# A nanobody against a Clostridiales isoleucine–tRNA ligase

Target, isoleucine–tRNA ligase from a Clostridiales bacterium (possibly a single domain): MKLAVDGEILDVVKDYVLITISAKEGFTVAMENNLFVILETTLTQELLDEGYAREFISKVQQMRKNNGYEMMDRIKIFYDGDDEIAKAVNIYMDYIMKETLADALERTGDDSFEKQDLNGHDTGMKLEKL

Starting nanobody: EVQLVESGGGLVEAGGSLRLSCVASGLTSDINAMAWFRQVPGQEREFVSHIAWEYGSTYYADSVKGRFTISRDNAKNAMYLQMNELKPDDTAVYYCAANAGGIVYSRKARYYDFWGQGTQVTVSS

Predicted complex (target, then binder):
Amino acid sequence: MKLAVDGEILDVVKDYVLITISAKEGFTVAMENNLFVILETTLTQELLDEGYAREFISKVQQMRKNNGYEMMDRIKIFYDGDDEIAKAVNIYMDYIMKETLADALERTGDDSFEKQDLNGHDTGMKLEKL
Amino acid sequence: EVQLVESGGGLVEAGGSLRLSCVASGLTSDINAMAWFRQVPGQEREFVSHIAWEYGSTYYADSVKGRFTISRDNAKNAMYLQMNELKPDDTAVYYCAANAGGIVYSRKARYYDFWGQGTQVTVSS
């Protein structure tokens, strides 16, 4: 295939062609094998809330390991998070408690809590083995 | 102190519906969450459903999912349990429970500070 670029003629082999596709704002385009997939890339609050819940679980599981808890130990969780974290925790509370083997979850503030980063939200956390 | 009063229990045929109400009074600003438990004589209280007071998130025991719906009316300090497709196995005394002091969720009865007197639900076959 021959293209004119800036007044020069190029012989282009299909394998060397870079096709650039720009998506409308709020969408992303992916291309593979001459197929185009357009995805909405605007994060919804629902997706953000699920992400916070998964990070919360991950940090608790890491803290269980670091504290030397046994696999079947039951815990109480304390956390000091902002309202966005608290909302996500409330939506996914049953999921969080099942995945972490928690019997209770309490939102309270204490400067001694271990600082965790939950997708950009600084959150104090503490576990109590039951 | 918080007082909880249940109502709406009764006798219903299998497949029927009942709506339970729980009205909270007293120092209700301390409530973080409310829940329904049920008890068959000789057994421990069993978790039924929970509602987060601030955010309205709802949770259910597996045995009642899709049949029971918990809701609230903050203006009345009230919680409701709509029970549809009732089965004889749902026969129990139903208790309203509330917690204060920071706990936002538990399926364990021991973490609830305030309890109503209970209302009997009987489902005939």

The site combines a helical surface, from target Asp83 to Met97, with strand residues Lys76 and Ala104 to Arg107 and the nearby loop residue Asp103. The nanobody's CDR2 lies against the helical part, while CDR3 follows the strand and reaches across to Asp94 and Met97. Both chains are numbered sequentially, without an antibody numbering scheme.

Binding has not been measured; every structure and effect here is a computed prediction. Each round modifies the reference, meaning the best design so far, and is compared with it.

## CDR2 and the start of CDR3

Round 1 tries S57T in CDR2, and predicted affinity is essentially unchanged. Binder Ser57 rests against target Asn90, and threonine forms a hydrogen bond to the same residue. The new bond brings no evident gain, so the starting design remains the reference.

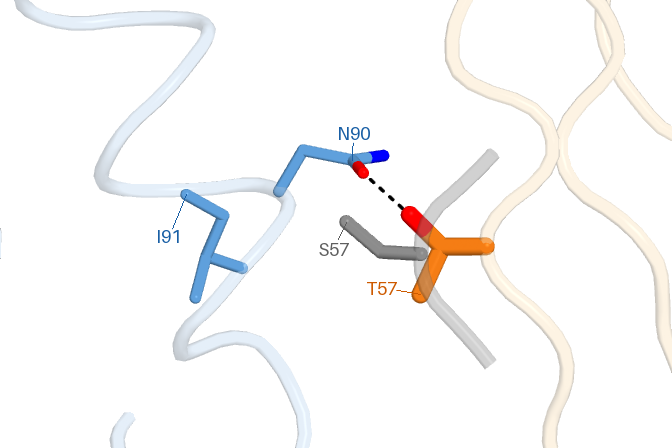
S57T beside target Asn90 and Ile91, with the old side chain in gray, the new one in orange and target residues in blue. In every panel, a dashed line is a polar contact in that particular model; the description keeps to bonds found in a majority of the models.

With Y59L+G101H+G102Y in round 2, predicted affinity is much lower. In the reference, CDR2's Tyr59 hydrogen-bonds to the target backbone at Asn90, Ile91 and Met93, which a leucine side chain cannot do. In CDR3, Gly101 grazes target Glu106 and Gly102 pairs with the backbone of target Arg107. The variant has no reliable pose, and the three replacements cannot be judged separately.

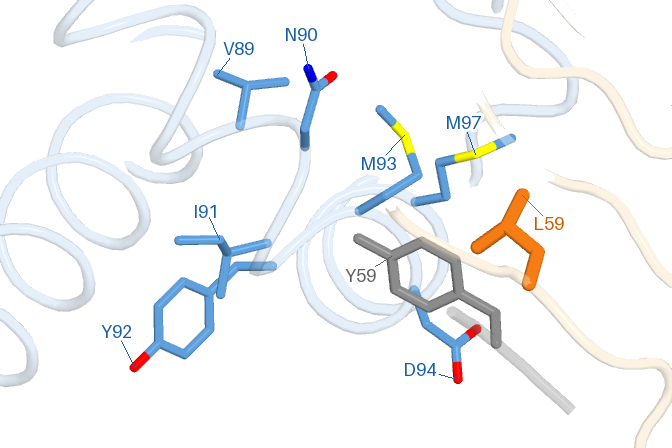
Y59L and the target stretch from Val89 to Asp94, with Met97.

Round 3, Y55G, also gives far lower predicted affinity. The ring of binder Tyr55 lies against target Ala86, Lys87 and Asn90, and with glycine the model finds no convincing complex. Losing that broad contact is a likely cause, though glycine may also loosen CDR2.

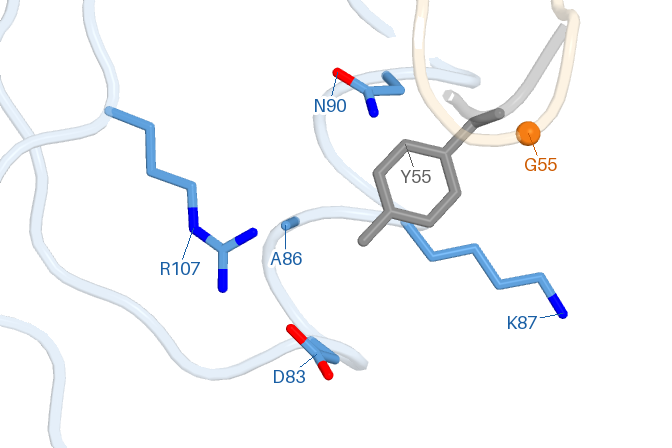
Y55G near target Asp83, Ala86, Lys87, Asn90 and Arg107.

## CDR3 along the strand

Predicted affinity is sharply lower for S106I in round 4. Binder Ser106 hydrogen-bonds to the backbone of target Asp103 and sits against Ala104. Isoleucine has no hydroxyl and adds branched bulk, either of which could explain why its placement becomes uncertain.

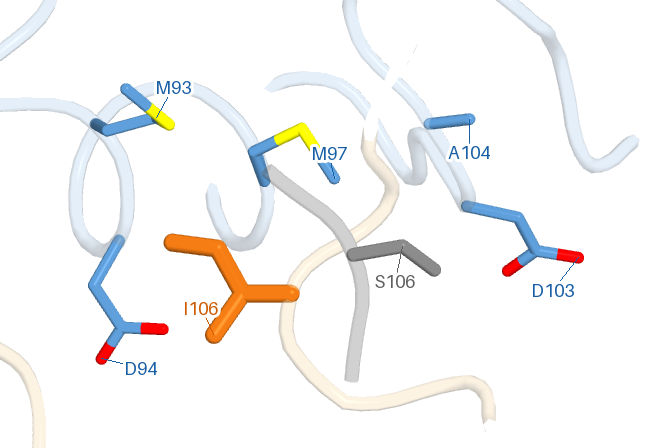
S106I overlaid on the reference pose, near target Asp103 and Ala104.

Round 5 combines G101H+Y105F+Y111R, all in CDR3, and predicted affinity is much lower. The replacements put a ring at Gly101, remove the hydroxyl of Tyr105, which bonds to target Asp94, and put a charge where Tyr111 covers target Ala104. No dependable pose emerges, and this round alone cannot apportion the loss.

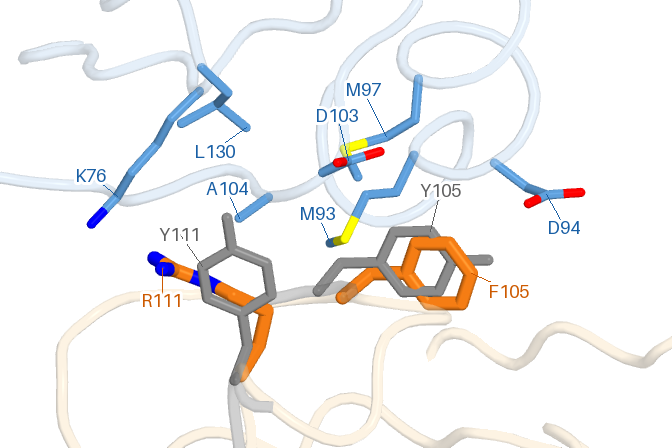
Y105F and Y111R overlaid on the reference pose, with target Met93, Asp94, Met97, Asp103 and Ala104.

G101E alone, in round 6, leaves predicted affinity about level. The glycine hardly reaches target Glu106, and glutamate finds no lasting partner. Binder Gly102 and Val104 lose their backbone bonds to the strand, and Val104 loses contact with target Met93; why this costs so little is unclear. The reference stays.

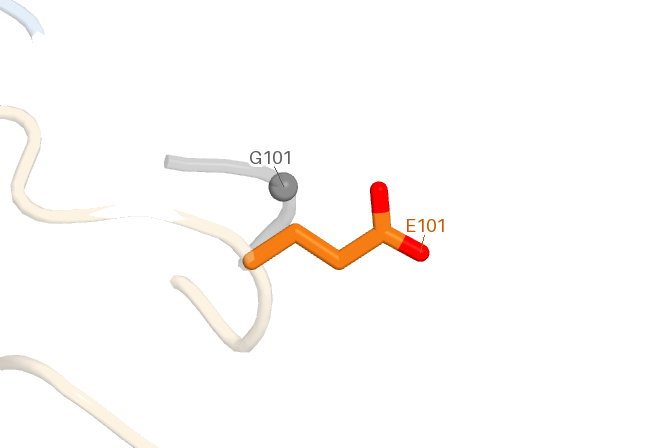
G101E, with no target residue near enough to draw.

## The helical surface and the strand's flanks

Round 7 tests Y55E, for which predicted affinity is lower. The variant cannot be placed with confidence. Glutamate probably cannot reproduce the ring's flat contact with target Ala86, Lys87 and Asn90, and it brings a negative charge near target Asp83.

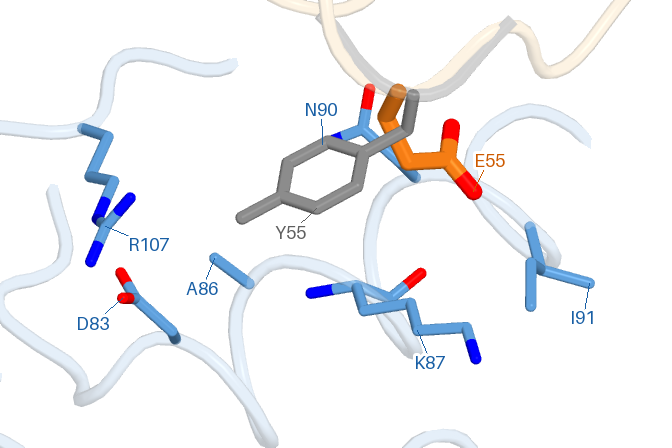
Y55E overlaid on the reference pose, among target Asp83, Ala86, Lys87 and Asn90.

Y111R by itself gives far lower predicted affinity in round 8. The tyrosine's contact with target Ala104 gives way to an unresolved pose. This replacement could therefore account for the loss in round 5, and it suggests that a flexible, charged chain is a poor substitute for the ring.

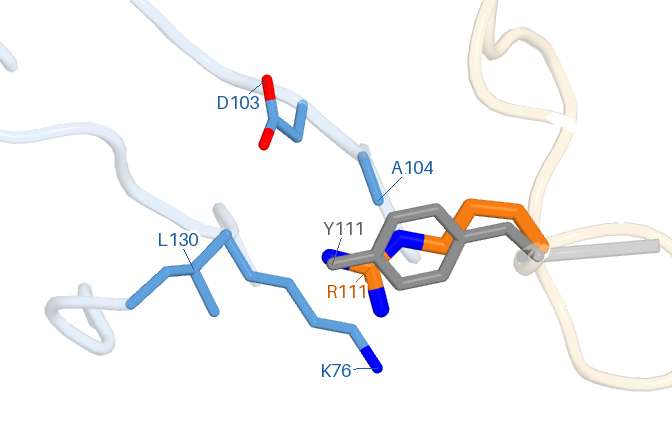
Y111R overlaid on the reference pose, near target Lys76, Asp103 and Ala104.

In round 9, S106G has lower predicted affinity. Glycine removes the hydroxyl that bonds to the backbone of target Asp103, and the pose is again uncertain. Since both a smaller and a larger residue do worse, serine's hydrogen bond probably matters, with isoleucine's bulk perhaps explaining its heavier penalty.

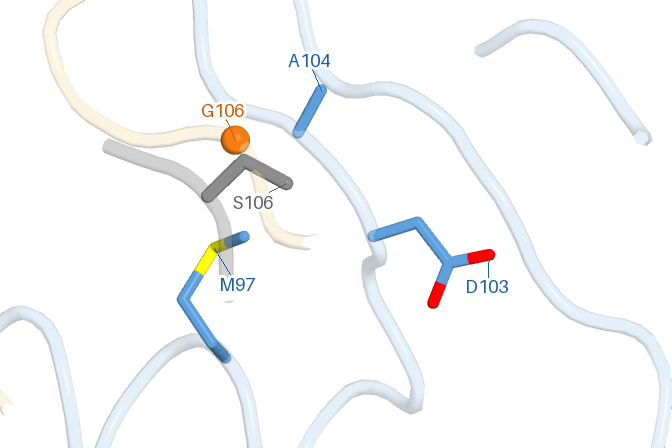
S106G beside target Met97, Asp103 and Ala104.

Predicted affinity is lower with G102D in round 10. Binder Gly102 meets target Arg107 backbone to backbone, while the aspartate variant has no trustworthy pose. The loop may need glycine's flexibility here, or the added acid may be repelled by target Glu106.

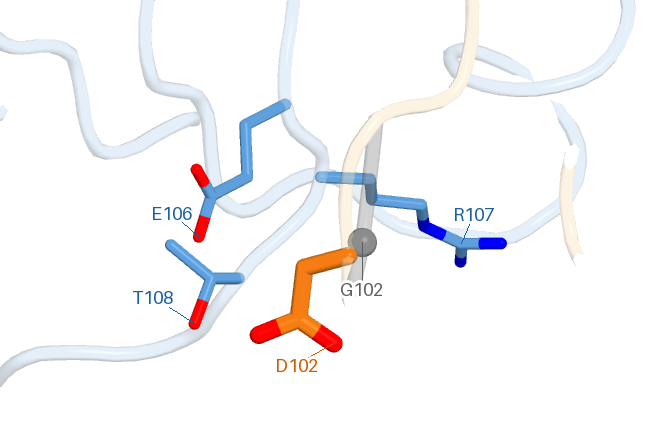
G102D next to target Glu106, Arg107 and Thr108.

Round 11 makes I103E, and predicted affinity is much higher. Binder Ile103 leans on target Glu106, whereas the glutamate forms a backbone-to-backbone hydrogen bond with target Arg107. CDR2 adjusts too: Tyr55 leaves Lys87 and Asn90, settles against Asp83 and hydrogen-bonds to target Asp83 and Arg107, while Tyr59 loses its bond to Ile91.

The new acid makes no salt bridge in this model, so the gain may come from better seating of both loops. This variant becomes the reference.

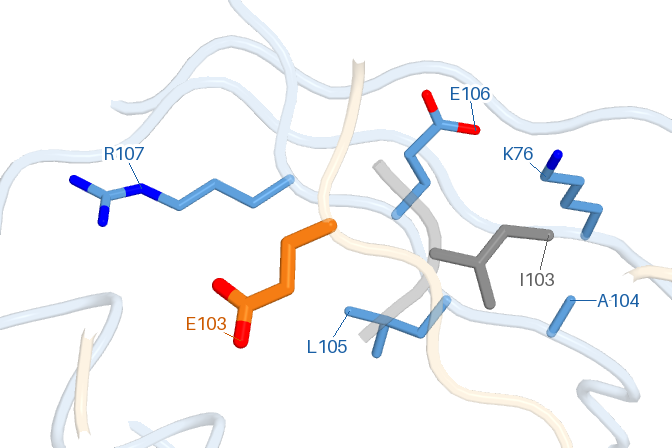
I103E along the target strand from Ala104 to Arg107, with Lys76.

## Charged and aromatic contacts across the site

For E54D+S57G+Y111E in round 12, predicted affinity is far lower. Binder Glu54 forms a salt bridge with target Arg107, although it lies near the like-charged Asp83; the shorter aspartate keeps no steady contact. Gly57 only brushes target Asn90. Glu111 still touches Ala104 and trades the tyrosine's Asp103 contact for a salt bridge with target Lys76, while binder Arg110 pairs with Asp103. The new ion pairs do not rescue the design, and no single replacement can be blamed.

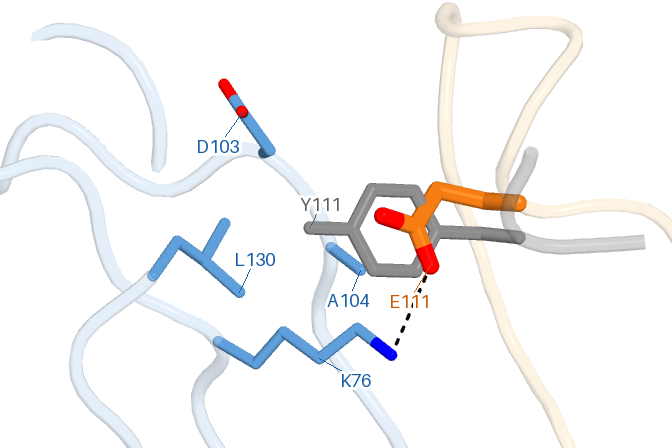
Y111E with target Lys76, Asp103, Ala104 and Leu130.

R107F in round 13 gives much lower predicted affinity. The binder's Arg107, in CDR3, forms a salt bridge with target Asp94. Phenylalanine lies against Asp94 and Met97 but cannot balance the charge, and binder Tyr105 loses its hydrogen bond to Asp94 as well. That carboxylate appears to need polar partners.

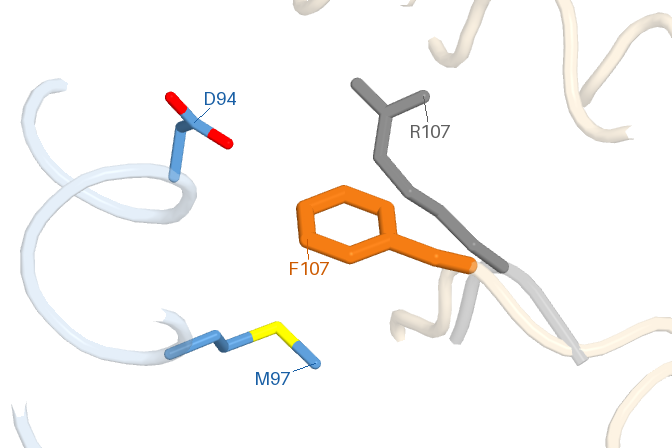
Binder R107F against target Asp94 and Met97.

Round 14 isolates Y105F, and predicted affinity is lower. The ring still contacts target Met93 and Met97, and the backbone still pairs with target Leu105, but the hydrogen bond to Asp94 disappears. Elsewhere, binder Arg110 gains a salt bridge to Asp103 and Tyr55 loses packing against Asp83. The missing hydroxyl is the simplest explanation, consistent with round 13.

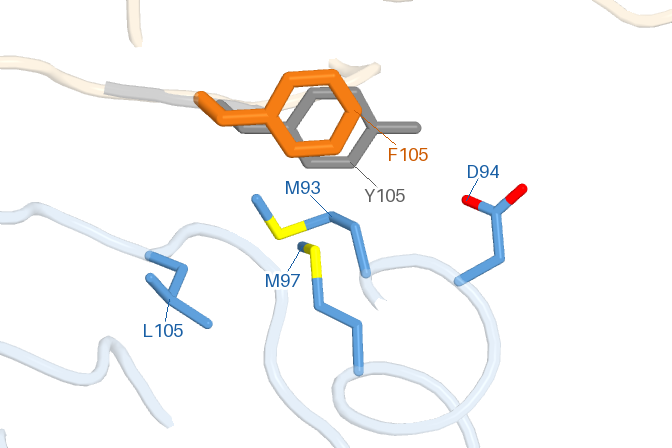
Y105F among target Met93, Asp94, Met97 and Leu105.

Y111R returns in round 15, now alongside Glu103, and predicted affinity is far lower. Tyr111 covers target Asp103 and Ala104 in the reference, and arginine again yields no credible pose. The gain from I103E does not make this ring dispensable.

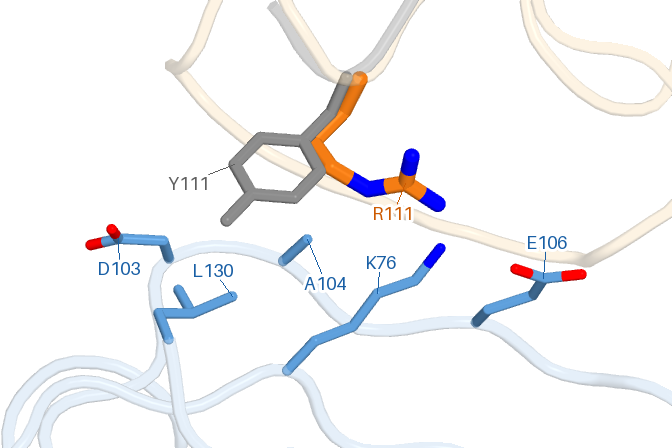
Y111R overlaid on the reference pose, near target Lys76, Asp103, Ala104 and Glu106.

With Y55F in round 16, predicted affinity is higher. Removing the hydroxyl ends the hydrogen bonds to target Asp83 and Arg107, but the ring's contact widens from Asp83 and Ala86 to include Lys87 and Asn90. Taken with the glycine and glutamate results, this suggests that the position mainly needs an aromatic surface. Y55F joins I103E in the reference.

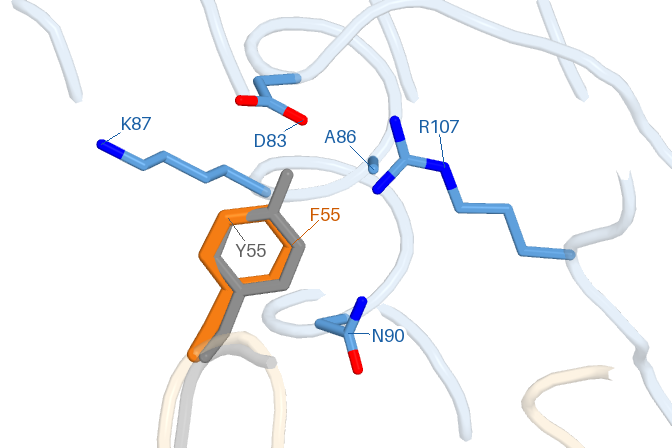
Y55F against target Asp83, Ala86, Lys87 and Asn90, with Arg107.

Round 17 brings A52N+E54Y+N99H, and predicted affinity is higher. In CDR2, Asn52 hydrogen-bonds to target Asn90, which alanine hardly touches. Tyr54 gives up the salt bridge to target Arg107 but replaces a like-charge encounter with Asp83 by packing and a hydrogen bond. In CDR3, His99 rests on and hydrogen-bonds to target Glu106, where asparagine has no steady contact.

Binder Gly102 also gains a backbone bond to Glu106, and Glu103 now forms a salt bridge with target Arg107, perhaps taking over from Glu54. The benefit belongs to the set, and all three replacements enter the reference.

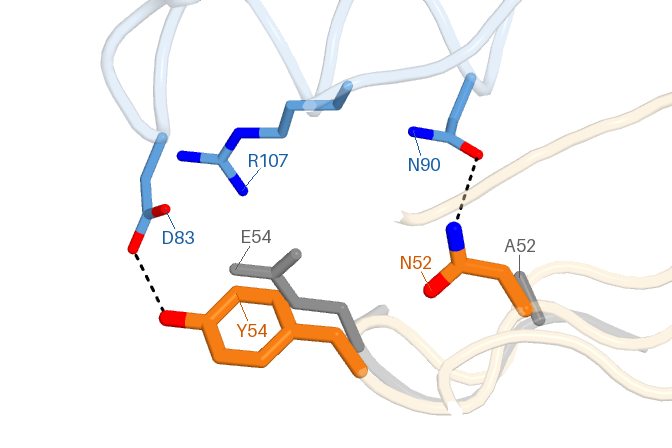
E54Y and A52N with target Asp83, Asn90 and Arg107.

Round 18 tries Y111K, and predicted affinity is much lower. Tyr111 now contacts target Lys76, Asp103 and Ala104, and the lysine variant has no well-defined pose. Repulsion from Lys76 may contribute, but a design carrying glutamate here also fares badly, so loss of the ring is the more general explanation.

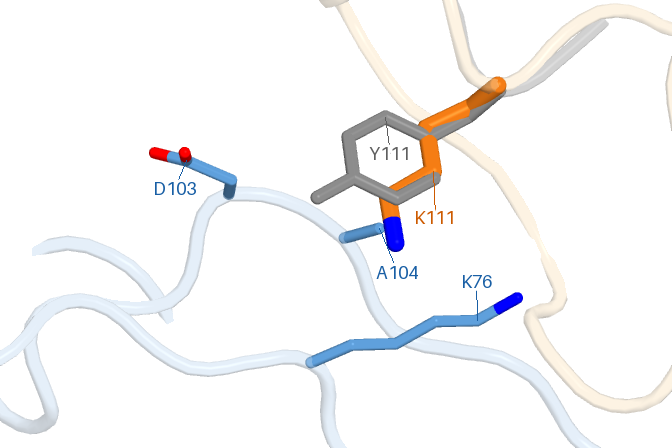
Y111K overlaid on the reference pose, beside target Lys76, Asp103 and Ala104.

## The whole interface

The best design is that of round 17, carrying A52N+E54Y+Y55F+N99H+I103E. Its interface is confidently modelled, and its predicted affinity is much higher than the starting nanobody's.

Final nanobody: EVQLVESGGGLVEAGGSLRLSCVASGLTSDINAMAWFRQVPGQEREFVSHINWYFGSTYYADSVKGRFTISRDNAKNAMYLQMNELKPDDTAVYYCAAHAGGEVYSRKARYYDFWGQGTQVTVSS

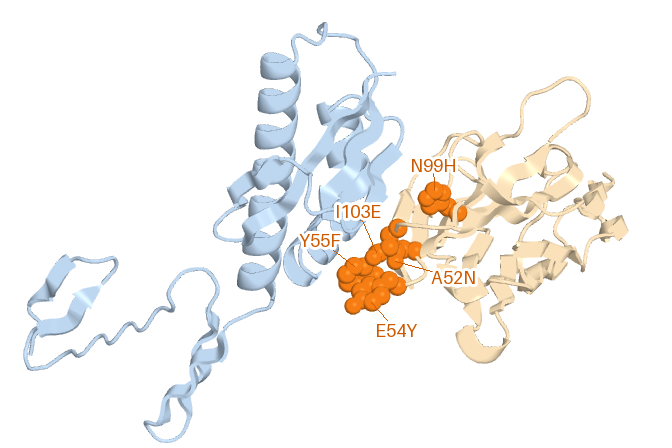
The final complex, with the target pale blue, the binder pale orange and the changed side chains as orange spheres.

On the helical surface, the predictions favor a ring at binder position 55, phenylalanine over tyrosine, against target Asp83, Ala86 and Lys87. They also favor two polar partners for target Asp94: the hydroxyl of binder Tyr105, whose ring covers Met93 and Met97, and the charge of binder Arg107.

Along the strand, they favor binder Glu103 at target Arg107, the small hydroxyl of Ser106 at the backbone of target Asp103, and Tyr111 over target Ala104. Binder Asn52, Tyr54 and His99 add hydrogen bonds to target Asn90, Asp83 and Glu106, though they are supported only as a group. Tyr59 contacts target Asn90 and Met93 but is never tested alone.

The predictions argue against charged residues at binder position 111, glycine or glutamate at 55, aspartate at 102, and removing the polar groups at 105, 106 or 107.